A binder to this site on the DUF1285 domain-containing protein from Alteromonadaceae faced a mixed chemical problem. Leucine, phenylalanine and proline side chains, which gain from being shielded from water, lay beside charged groups that are costly to bury without a partner. Every structure and binding effect described here was computed, not measured.

Target sequence: MDLGKLTQQLTDASPTRQLPPVDKWDPPFCGDMNLVIKSSGQWWHEGTPFTRAKLVSLFSSVLKKEGDAYFLVTPVEKIGIQVEDVPFVIVDWRFEKEALIVKTQIGDEVEIGPDHPIELRPFAAENADAEGATPLVPYCLIRRNLWARLHQNVMYQWAEIATPTSTEKGNELLIKSKQYTFSLGVF

Starting minibinder, 63 residues: NNEKLEKLLERILEYFQEEYEDGEDNGDDREEREEEAEDLIEDVKEFLEELEERRRRRRRRRQ

Folding the sequences together gives this model.
Amino acid sequence: MDLGKLTQQLTDASPTRQLPPVDKWDPPFCGDMNLVIKSSGQWWHEGTPFTRAKLVSLFSSVLKKEGDAYFLVTPVEKIGIQVEDVPFVIVDWRFEKEALIVKTQIGDEVEIGPDHPIELRPFAAENADAEGATPLVPYCLIRRNLWARLHQNVMYQWAEIATPTSTEKGNELLIKSKQYTFSLGVF
Amino acid sequence: NNEKLEKLLERILEYFQEEYEDGEDNGDDREEREEEAEDLIEDVKEFLEELEERRRRRRRRRQ
């Protein structure tokens, strides 16, 4: 493809673009590629970090999870990739009024709430507790069935703003996003 | 290798090009979207240049 023509076409694009409707595509499986989304959220291709942010964002827009497997899809092909944990990592956050907005390493933003809920899941990172307990880490639904894990730095920041509350589970750290309340865990 | 990634990129860009040709402009943030498109184009250019440089290195080694 002529790079000059491609440049003009992309510049002329009117981006009322929504994410591609990957859930509507059922293309044939065309094998795997050596593309790994590490637990850190970094992309690696052919054993080398792939750090082109806009390309990562573009490829992430066609990410599809089927069962436990991940693919990049187009209407005509489905290519397998590897995801070590989940494809996204929450690396930043803010309050807008009463809404808790989170941002992934790819730049997606969502409001935590019923449409983007929090789940506590075990994550066996290198910093696992030496006494054998696997710490629970918050995960957030980003889009369709794709999840993000909370980065440890955000976990520390949220622990400072959470409300300690006595519940039937014990002492919990709770956070609110509008009417949605979630737990960082029991301590 | 790089061939599957390059073909995948081309097919994704074809999808977005077709969406542009069929879609209508519904947004008020046109300038922001144009800036995002320019950033994407720059990343694509850099990626394609990197692939071309890798091909030139392989050819030199074979000579």
């Amino acid at each position: 493809m002529d790079l000059g023509k491609l440049t003009q076409q992309l510049t002329d694009a009117s981006p009322t673009r929504q994410l591609p409707p990957v859930d509507k595509w059922d293309p044939p499986f065309c094998g795997d590629m050596n593309l790994v989304i590490k637990s850190s959220g970094q992309w690696w291709h052919e054993g080398t970090p792939f750090t082109r942010a806009k390309l990562v964002s573009l490829f992430s827009s066609v990410l599809k999870k089927e069962g436990d497997a991940y693919f990049l899809v187009t209407p005509v092909e489905k290519i397998g990739i590897q995801v070590e944990d989940v494809p996204f990592v929450i690396v930043d956050w803010r309050f807008e009024k009463e809404a808790l907005i989170v941002k992934t390493q790819i730049g997606d933003e969502v409001e935590i709430g019923p449409d983007h809920p929090i789940e506590l899941r075990p994550f066996a990172a290198e910093n696992a507790d030496a006494e054998g307990a696997t710490p629970l880490v918050p995960y957030c639904l980003i889009r369709r069935n794709l999840w993000a894990r909370l980065h440890q730095n955000v976990m520390y920041q949220w622990a400072e703003i959470a409300t300690p509350t006595s519940t039937e589970k014990g002492n919990e750290l709770l956070i609110k996003s509008k009417q949605y309340t979630f737990s960082l865990g029991v301590f | 290798n790089n061939e599957k990634l390059e073909k995948l990129l081309e097919r994704i860009l074809e999808y977005f090009q077709e969406e542009y040709e069929d879609g209508e402009d519904n947004g008020d943030d046109r300038e922001e979207r144009e800036e995002e498109a320019e950033d994407l184009i720059e990343d694509v250019k850099e990626f394609l240049e990197e692939l071309e440089e890798r091909r030139r290195r392989r050819r030199r080694r074979r000579q």

The binder presented two helices. On the first, Leu5, Leu8, Leu9 and Ile12 gathered around target Phe59, while Tyr15 lay against target Pro20, Pro21 and Trp25. The second ran past target Arg52, Lys54 and Leu55. All mutations were in the binder, and each mutant was built from the running best.

For predicted binding, Asp43→Glu was beneficial. The aspartate had rested against target Lys54; in a shifted pose, the glutamate formed a salt bridge with target Arg52 and touched Leu55. One extra methylene probably brought the carboxylate within reach of the arginine. This mutant became the running best.

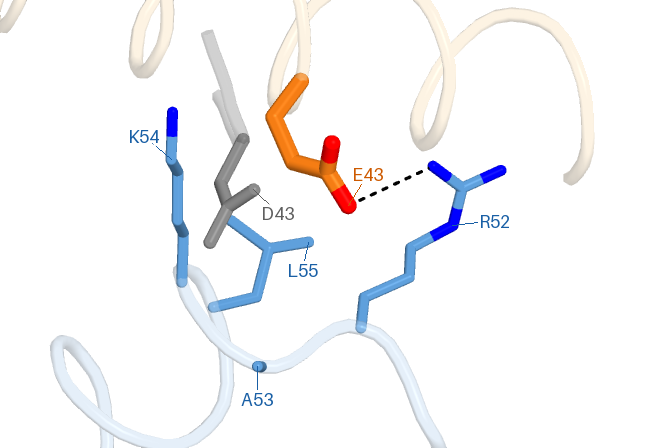
Asp43→Glu, with the old side chain gray, the new one orange and target residues, including Arg52, Lys54 and Leu55, blue. The close-ups each come from a single predicted structure, whose polar contacts are dashed; some don't hold up in repeat predictions, and the text doesn't count them.

Under Ile12→Arg and Arg30→Lys, computed binding was far worse, and no reliable pose emerged. Ile12 had nestled among target Leu58, Phe59 and Val62, whereas Arg30 had no lasting partner. Forcing a long, charged side chain into that nonpolar patch was the likelier cause.

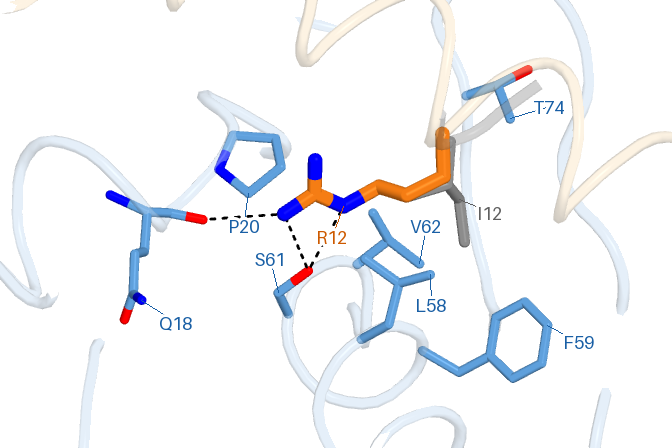
Ile12→Arg, with target Leu58, Phe59 and Val62.

The mutant carrying Glu43→Leu and Phe47→Leu was predicted to be a weaker binder than the running best. Leu43 touched target Lys54, Leu55 and Leu58 but could not pair with Arg52. Leu47 kept only Leu55 of the ring's target partners, Phe50, Arg52 and Leu55. The new nonpolar contacts apparently did not repay these combined losses.

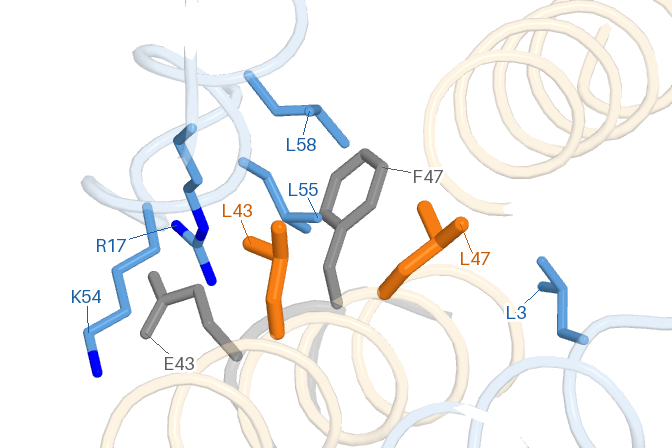
Glu43→Leu and Phe47→Leu near target Lys54, Leu55 and Leu58, with the old binder laid onto the new pose.

With Leu13→Ile and Glu43→Gln installed, the modelled binder was inferior and could not be placed with confidence. Leu13 had touched target Leu6, and Glu43 had paired with target Arg52. Glutamine lacks the charge for that pairing, and β-branched isoleucine suits a helix less well than leucine, so either mutation may have contributed.

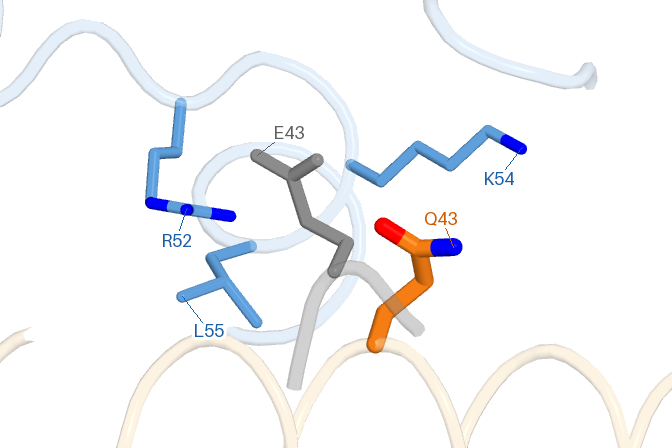
Glu43→Gln, with target Arg52, Lys54 and Leu55.

Judged against the running best, Leu9→Phe with Glu18→Gln diminished predicted binding. Position 18 had no steady target contact in either form. Leu9 had touched target Phe59, and the ring added Leu55 and Leu58, but binder Phe16 lost its own contact with target Leu58. The larger residue may have crowded the patch.

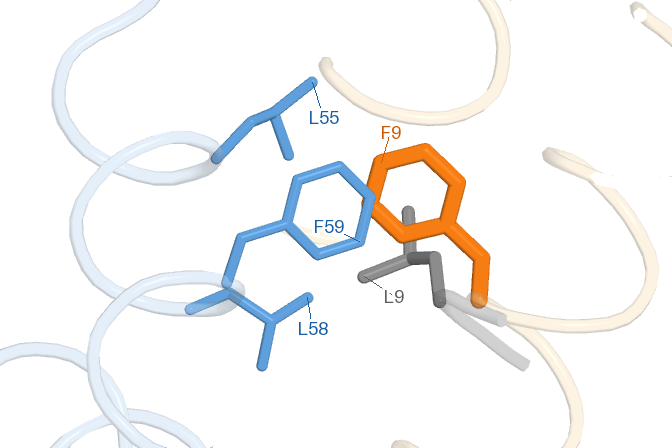
Leu9→Phe, with target Leu55, Leu58 and Phe59.

For computed binding, Leu8→Met with Phe47→Leu was essentially inconsequential. Flexible methionine retained target Phe59 and Leu72 and reached Thr74 and Ile79, while Leu47 this time kept the ring's partners. Binder Glu43 lost its salt bridge, however, so gains and losses may have cancelled. Neither mutation was kept.

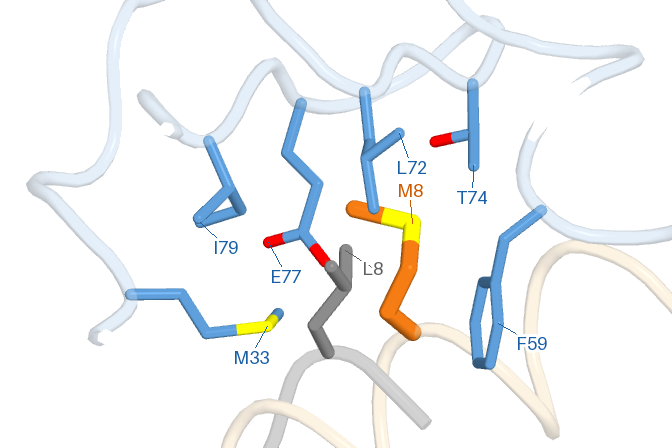
Leu8→Met, with target Phe59, Leu72, Thr74 and Ile79.

Under Gln17→Leu and Phe47→Glu, predicted binding was about the same, and the running best stood. Position 17 exchanged contact with target Gln9 for a glancing touch on Leu6. Glu47 replaced the ring's packing with a salt bridge to target Arg52, while binder Glu50 lost its bridge to that residue. The arginine seemed merely to have changed partners.

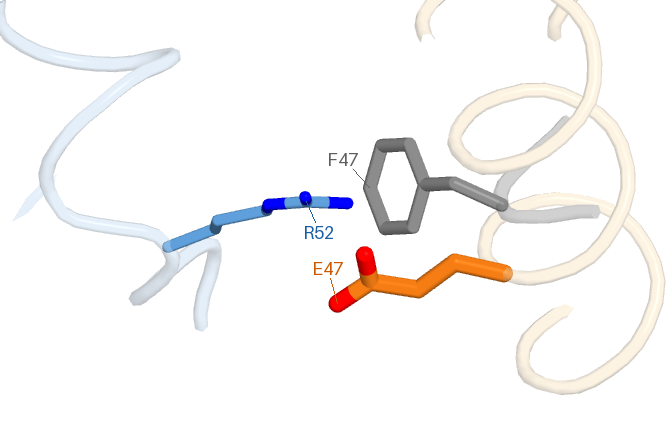
Phe47→Glu beside target Arg52, with the old binder laid onto the new pose.

The mutant combining Lys4→Glu and Tyr15→Phe was computed to be a weaker binder. Lys4 had donated hydrogen bonds to the backbone of target Cys30 and Asp32, which a carboxylate cannot do, and Glu4 only grazed them. Phe15 kept the tyrosine's contacts with target Pro20 and Trp25. The charge reversal was thus the more plausible cause, although it was not tested alone.

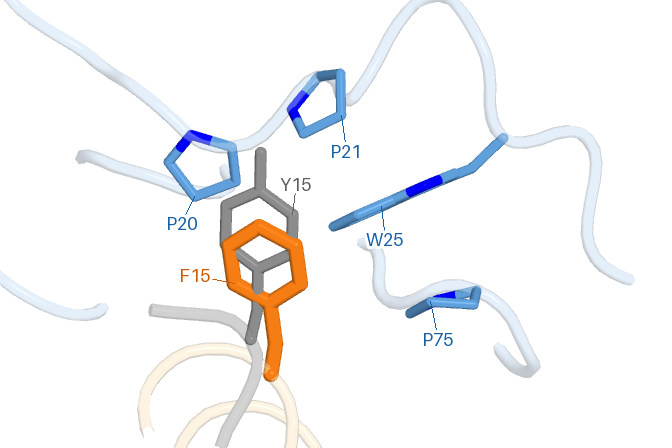
Tyr15→Phe, with target Pro20, Pro21, Trp25 and Pro75.

With Glu34→Asp and Glu46→Arg installed, the binder was predicted to be roughly equivalent, and the pair was not retained. Position 34 had no steady partner before or after. Binder position 46 gave up a salt bridge to target Arg52, and as the pose moved, binder Arg11 lost one to target Glu77. These ion pairs seemed dispensable, perhaps because water competed well for them.

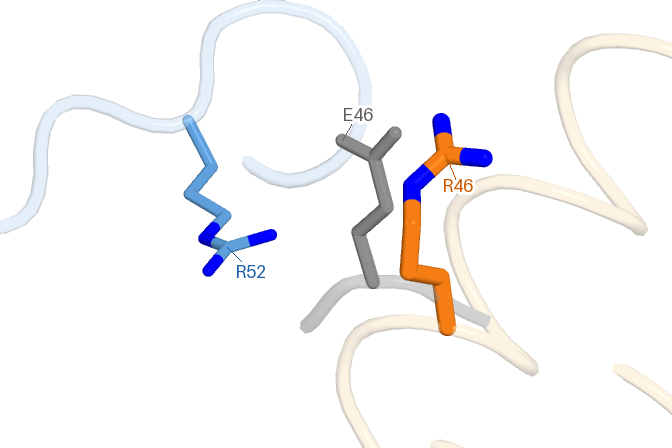
Glu46→Arg, with target Arg52.

Judged against the running best, Phe47→Asn conferred diminished binding in the model. The pose shifted, and the short amide kept target Leu55 but lost Phe50 and Arg52. Leucine could sometimes preserve that packing and glutamate had offered an ion pair instead; asparagine apparently supplied neither.

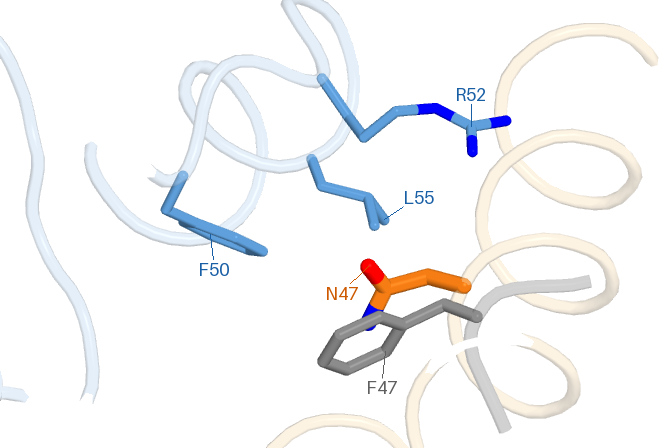
Phe47→Asn, with target Phe50, Arg52 and Leu55.

For predicted binding, Ile12→Glu with Glu50→Met was very harmful, leaving no trustworthy pose. Methionine removed a charge that had paired with target Arg52, but that bridge had been lost before at little apparent cost. More probably, the nonpolar patch of target Leu58, Phe59 and Val62 tolerated a negative charge as poorly as a positive one.

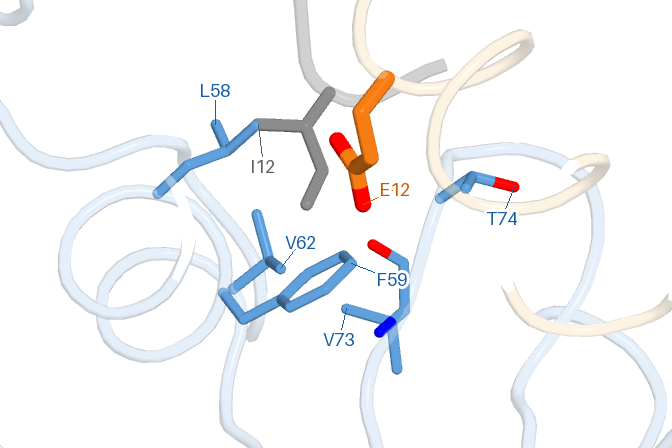
Ile12→Glu, with target Leu58, Phe59 and Val62.

Under Leu8→Ile and Phe47→His, computed binding was far better. In a shifted pose, Ile8 kept target Phe59 and Leu72 and added Ile79. His47 left target Arg52 and Leu55, stayed against Phe50 and formed a hydrogen bond with His45. An imidazole offers both a flat face and polar nitrogens, which may suit this partly polar spot, while isoleucine's branching may fit its nonpolar surroundings more closely. The two contributions could not be separated, and both mutations entered the running best.

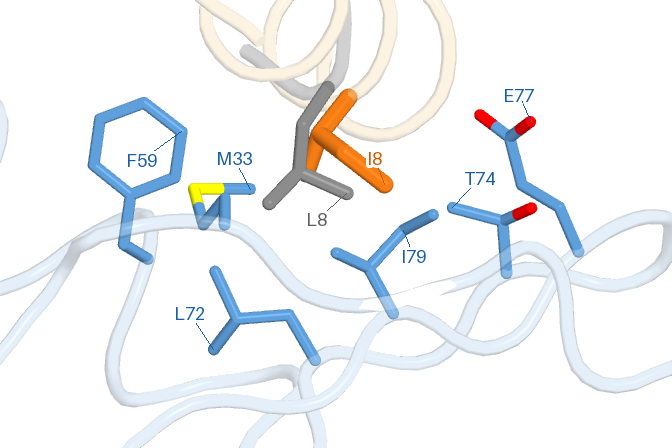
Leu8→Ile, with target Phe59, Leu72 and Ile79.

The mutant bearing Leu9→Ile and Asp29→Gln, set against this new running best, was a weaker binder by prediction. Position 9 kept target Phe59 but traded Leu55 for Leu58. Gln29 lost the aspartate's salt bridge to target Lys5, and the bridge from binder Glu32 went too. Altered packing, lost charge or both could have been responsible.

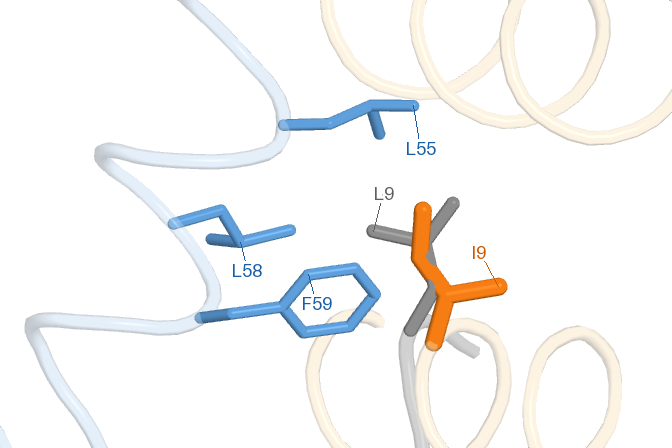
Leu9→Ile, with target Leu55, Leu58 and Phe59.

With Lys4→Arg and Glu36→Trp installed, the modelled binder was about equivalent, and neither mutation was carried forward. Arginine, also a donor, preserved the hydrogen bonds to the backbone of target Cys30 and Asp32. Glu36 had touched target Gly4 and bonded to the backbone of Leu6; tryptophan lay against target Leu10 instead, possibly an even exchange.

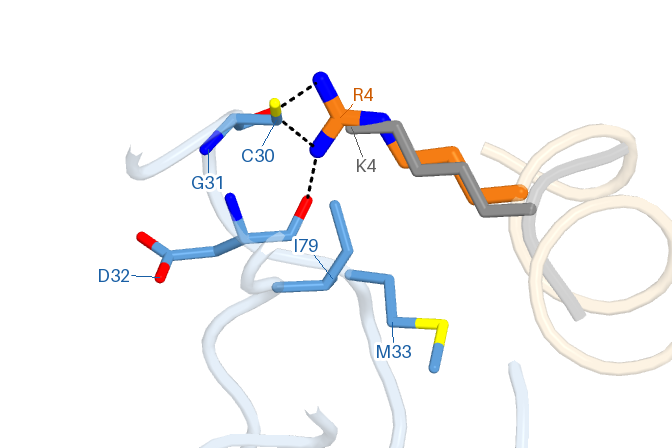
Lys4→Arg, with target Cys30, Asp32, Met33 and Ile79.

Judged against the running best, Leu9→Phe on its own reduced predicted binding. The ring added target Leu58 to the leucine's contacts with Leu55 and Phe59, but binder Ile8 lost touch with target Phe59. As before, a neighbor lost a contact, suggesting that extra bulk here disturbed the surrounding fit.

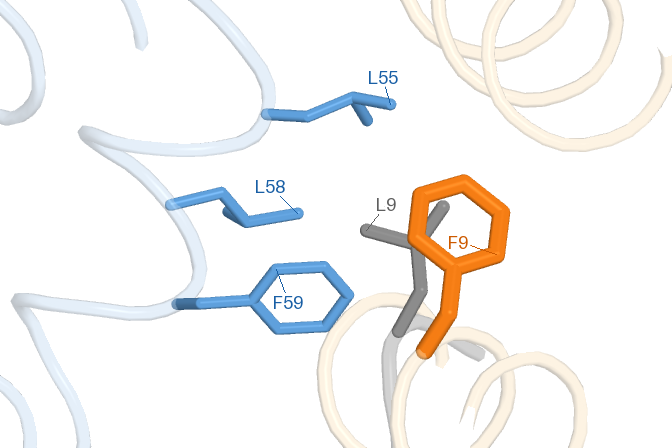
Leu9→Phe, with target Leu55, Leu58 and Phe59.

For computed binding, Glu36→Ala with His47→Lys was severely harmful, and the pose became uncertain. Alanine could not accept the hydrogen bond from the backbone of target Leu6. Lysine removed the ring that had met target His45 and Phe50 and may have been repelled by Arg52. Since position 36 had tolerated tryptophan, suspicion fell more on the lysine, though alanine also lacked tryptophan's bulk.

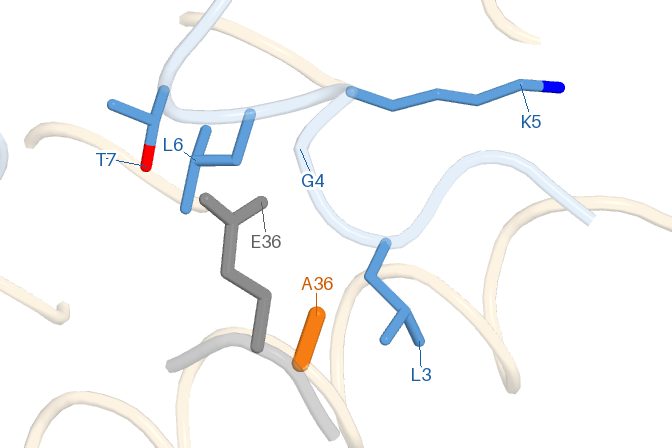
Glu36→Ala near target Gly4, Lys5, Leu6 and Thr7, with the mutant laid onto the earlier design's pose.

Under Lys7→Arg and Gly27→Pro, predicted binding was better. Lys7 had only brushed target Glu77, whereas arginine, with its broad guanidinium group, lay against it and formed a salt bridge. Position 27 made no steady target contact as either residue, but proline may have stiffened the start of the second helix. Either could have helped, and both were kept.

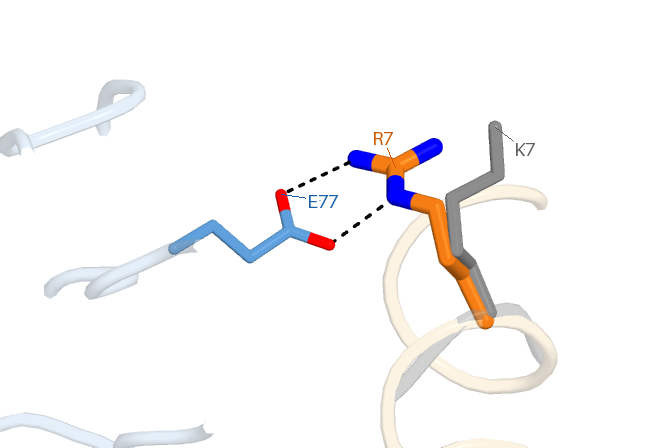
Lys7→Arg, with target Glu77.

The best design overall carried Lys7→Arg, Leu8→Ile, Gly27→Pro, Asp43→Glu and Phe47→His. It was predicted to bind far better than the starting design, through a confidently modelled interface.

Final sequence: NNEKLERILERILEYFQEEYEDGEDNPDDREEREEEAEDLIEEVKEHLEELEERRRRRRRRRQ

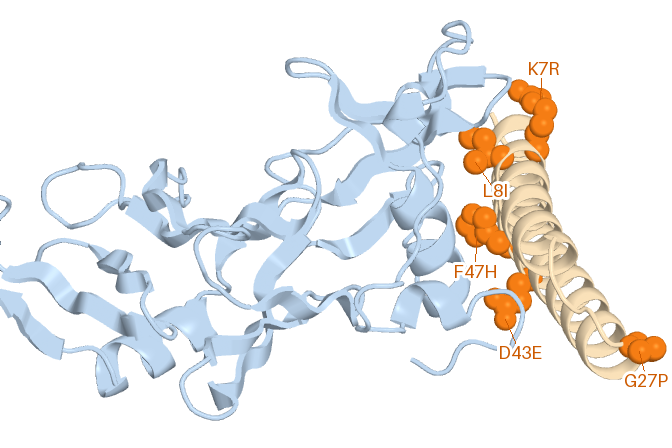
The final complex, with the target pale blue, the binder pale orange and side chains that differ from the start as orange spheres.

The predictions favored a first helix with closely fitted aliphatic side chains around target Phe59: isoleucine at binder positions 8 and 12 and leucine at 9. Flanking them were an aromatic ring at 15 against the target's prolines and Trp25, a cationic hydrogen-bond donor at 4 for the backbone of target Cys30 and Asp32, and arginine at 7 for target Glu77.

On the second helix, they favored histidine at 47, facing target His45 and Phe50, and retained acids at 29 and 36 near the target's N-terminus, although tryptophan was tolerated at 36. Glutamate was preferred at 43, even though its salt bridge was absent from the final model. His47 and Arg7 were supported only in company with Ile8 and Pro27, respectively. The predictions argued directly against phenylalanine at 9 and asparagine at 47 and, through paired mutations, against an acid at 4, lysine at 47 and a charge of either sign at 12.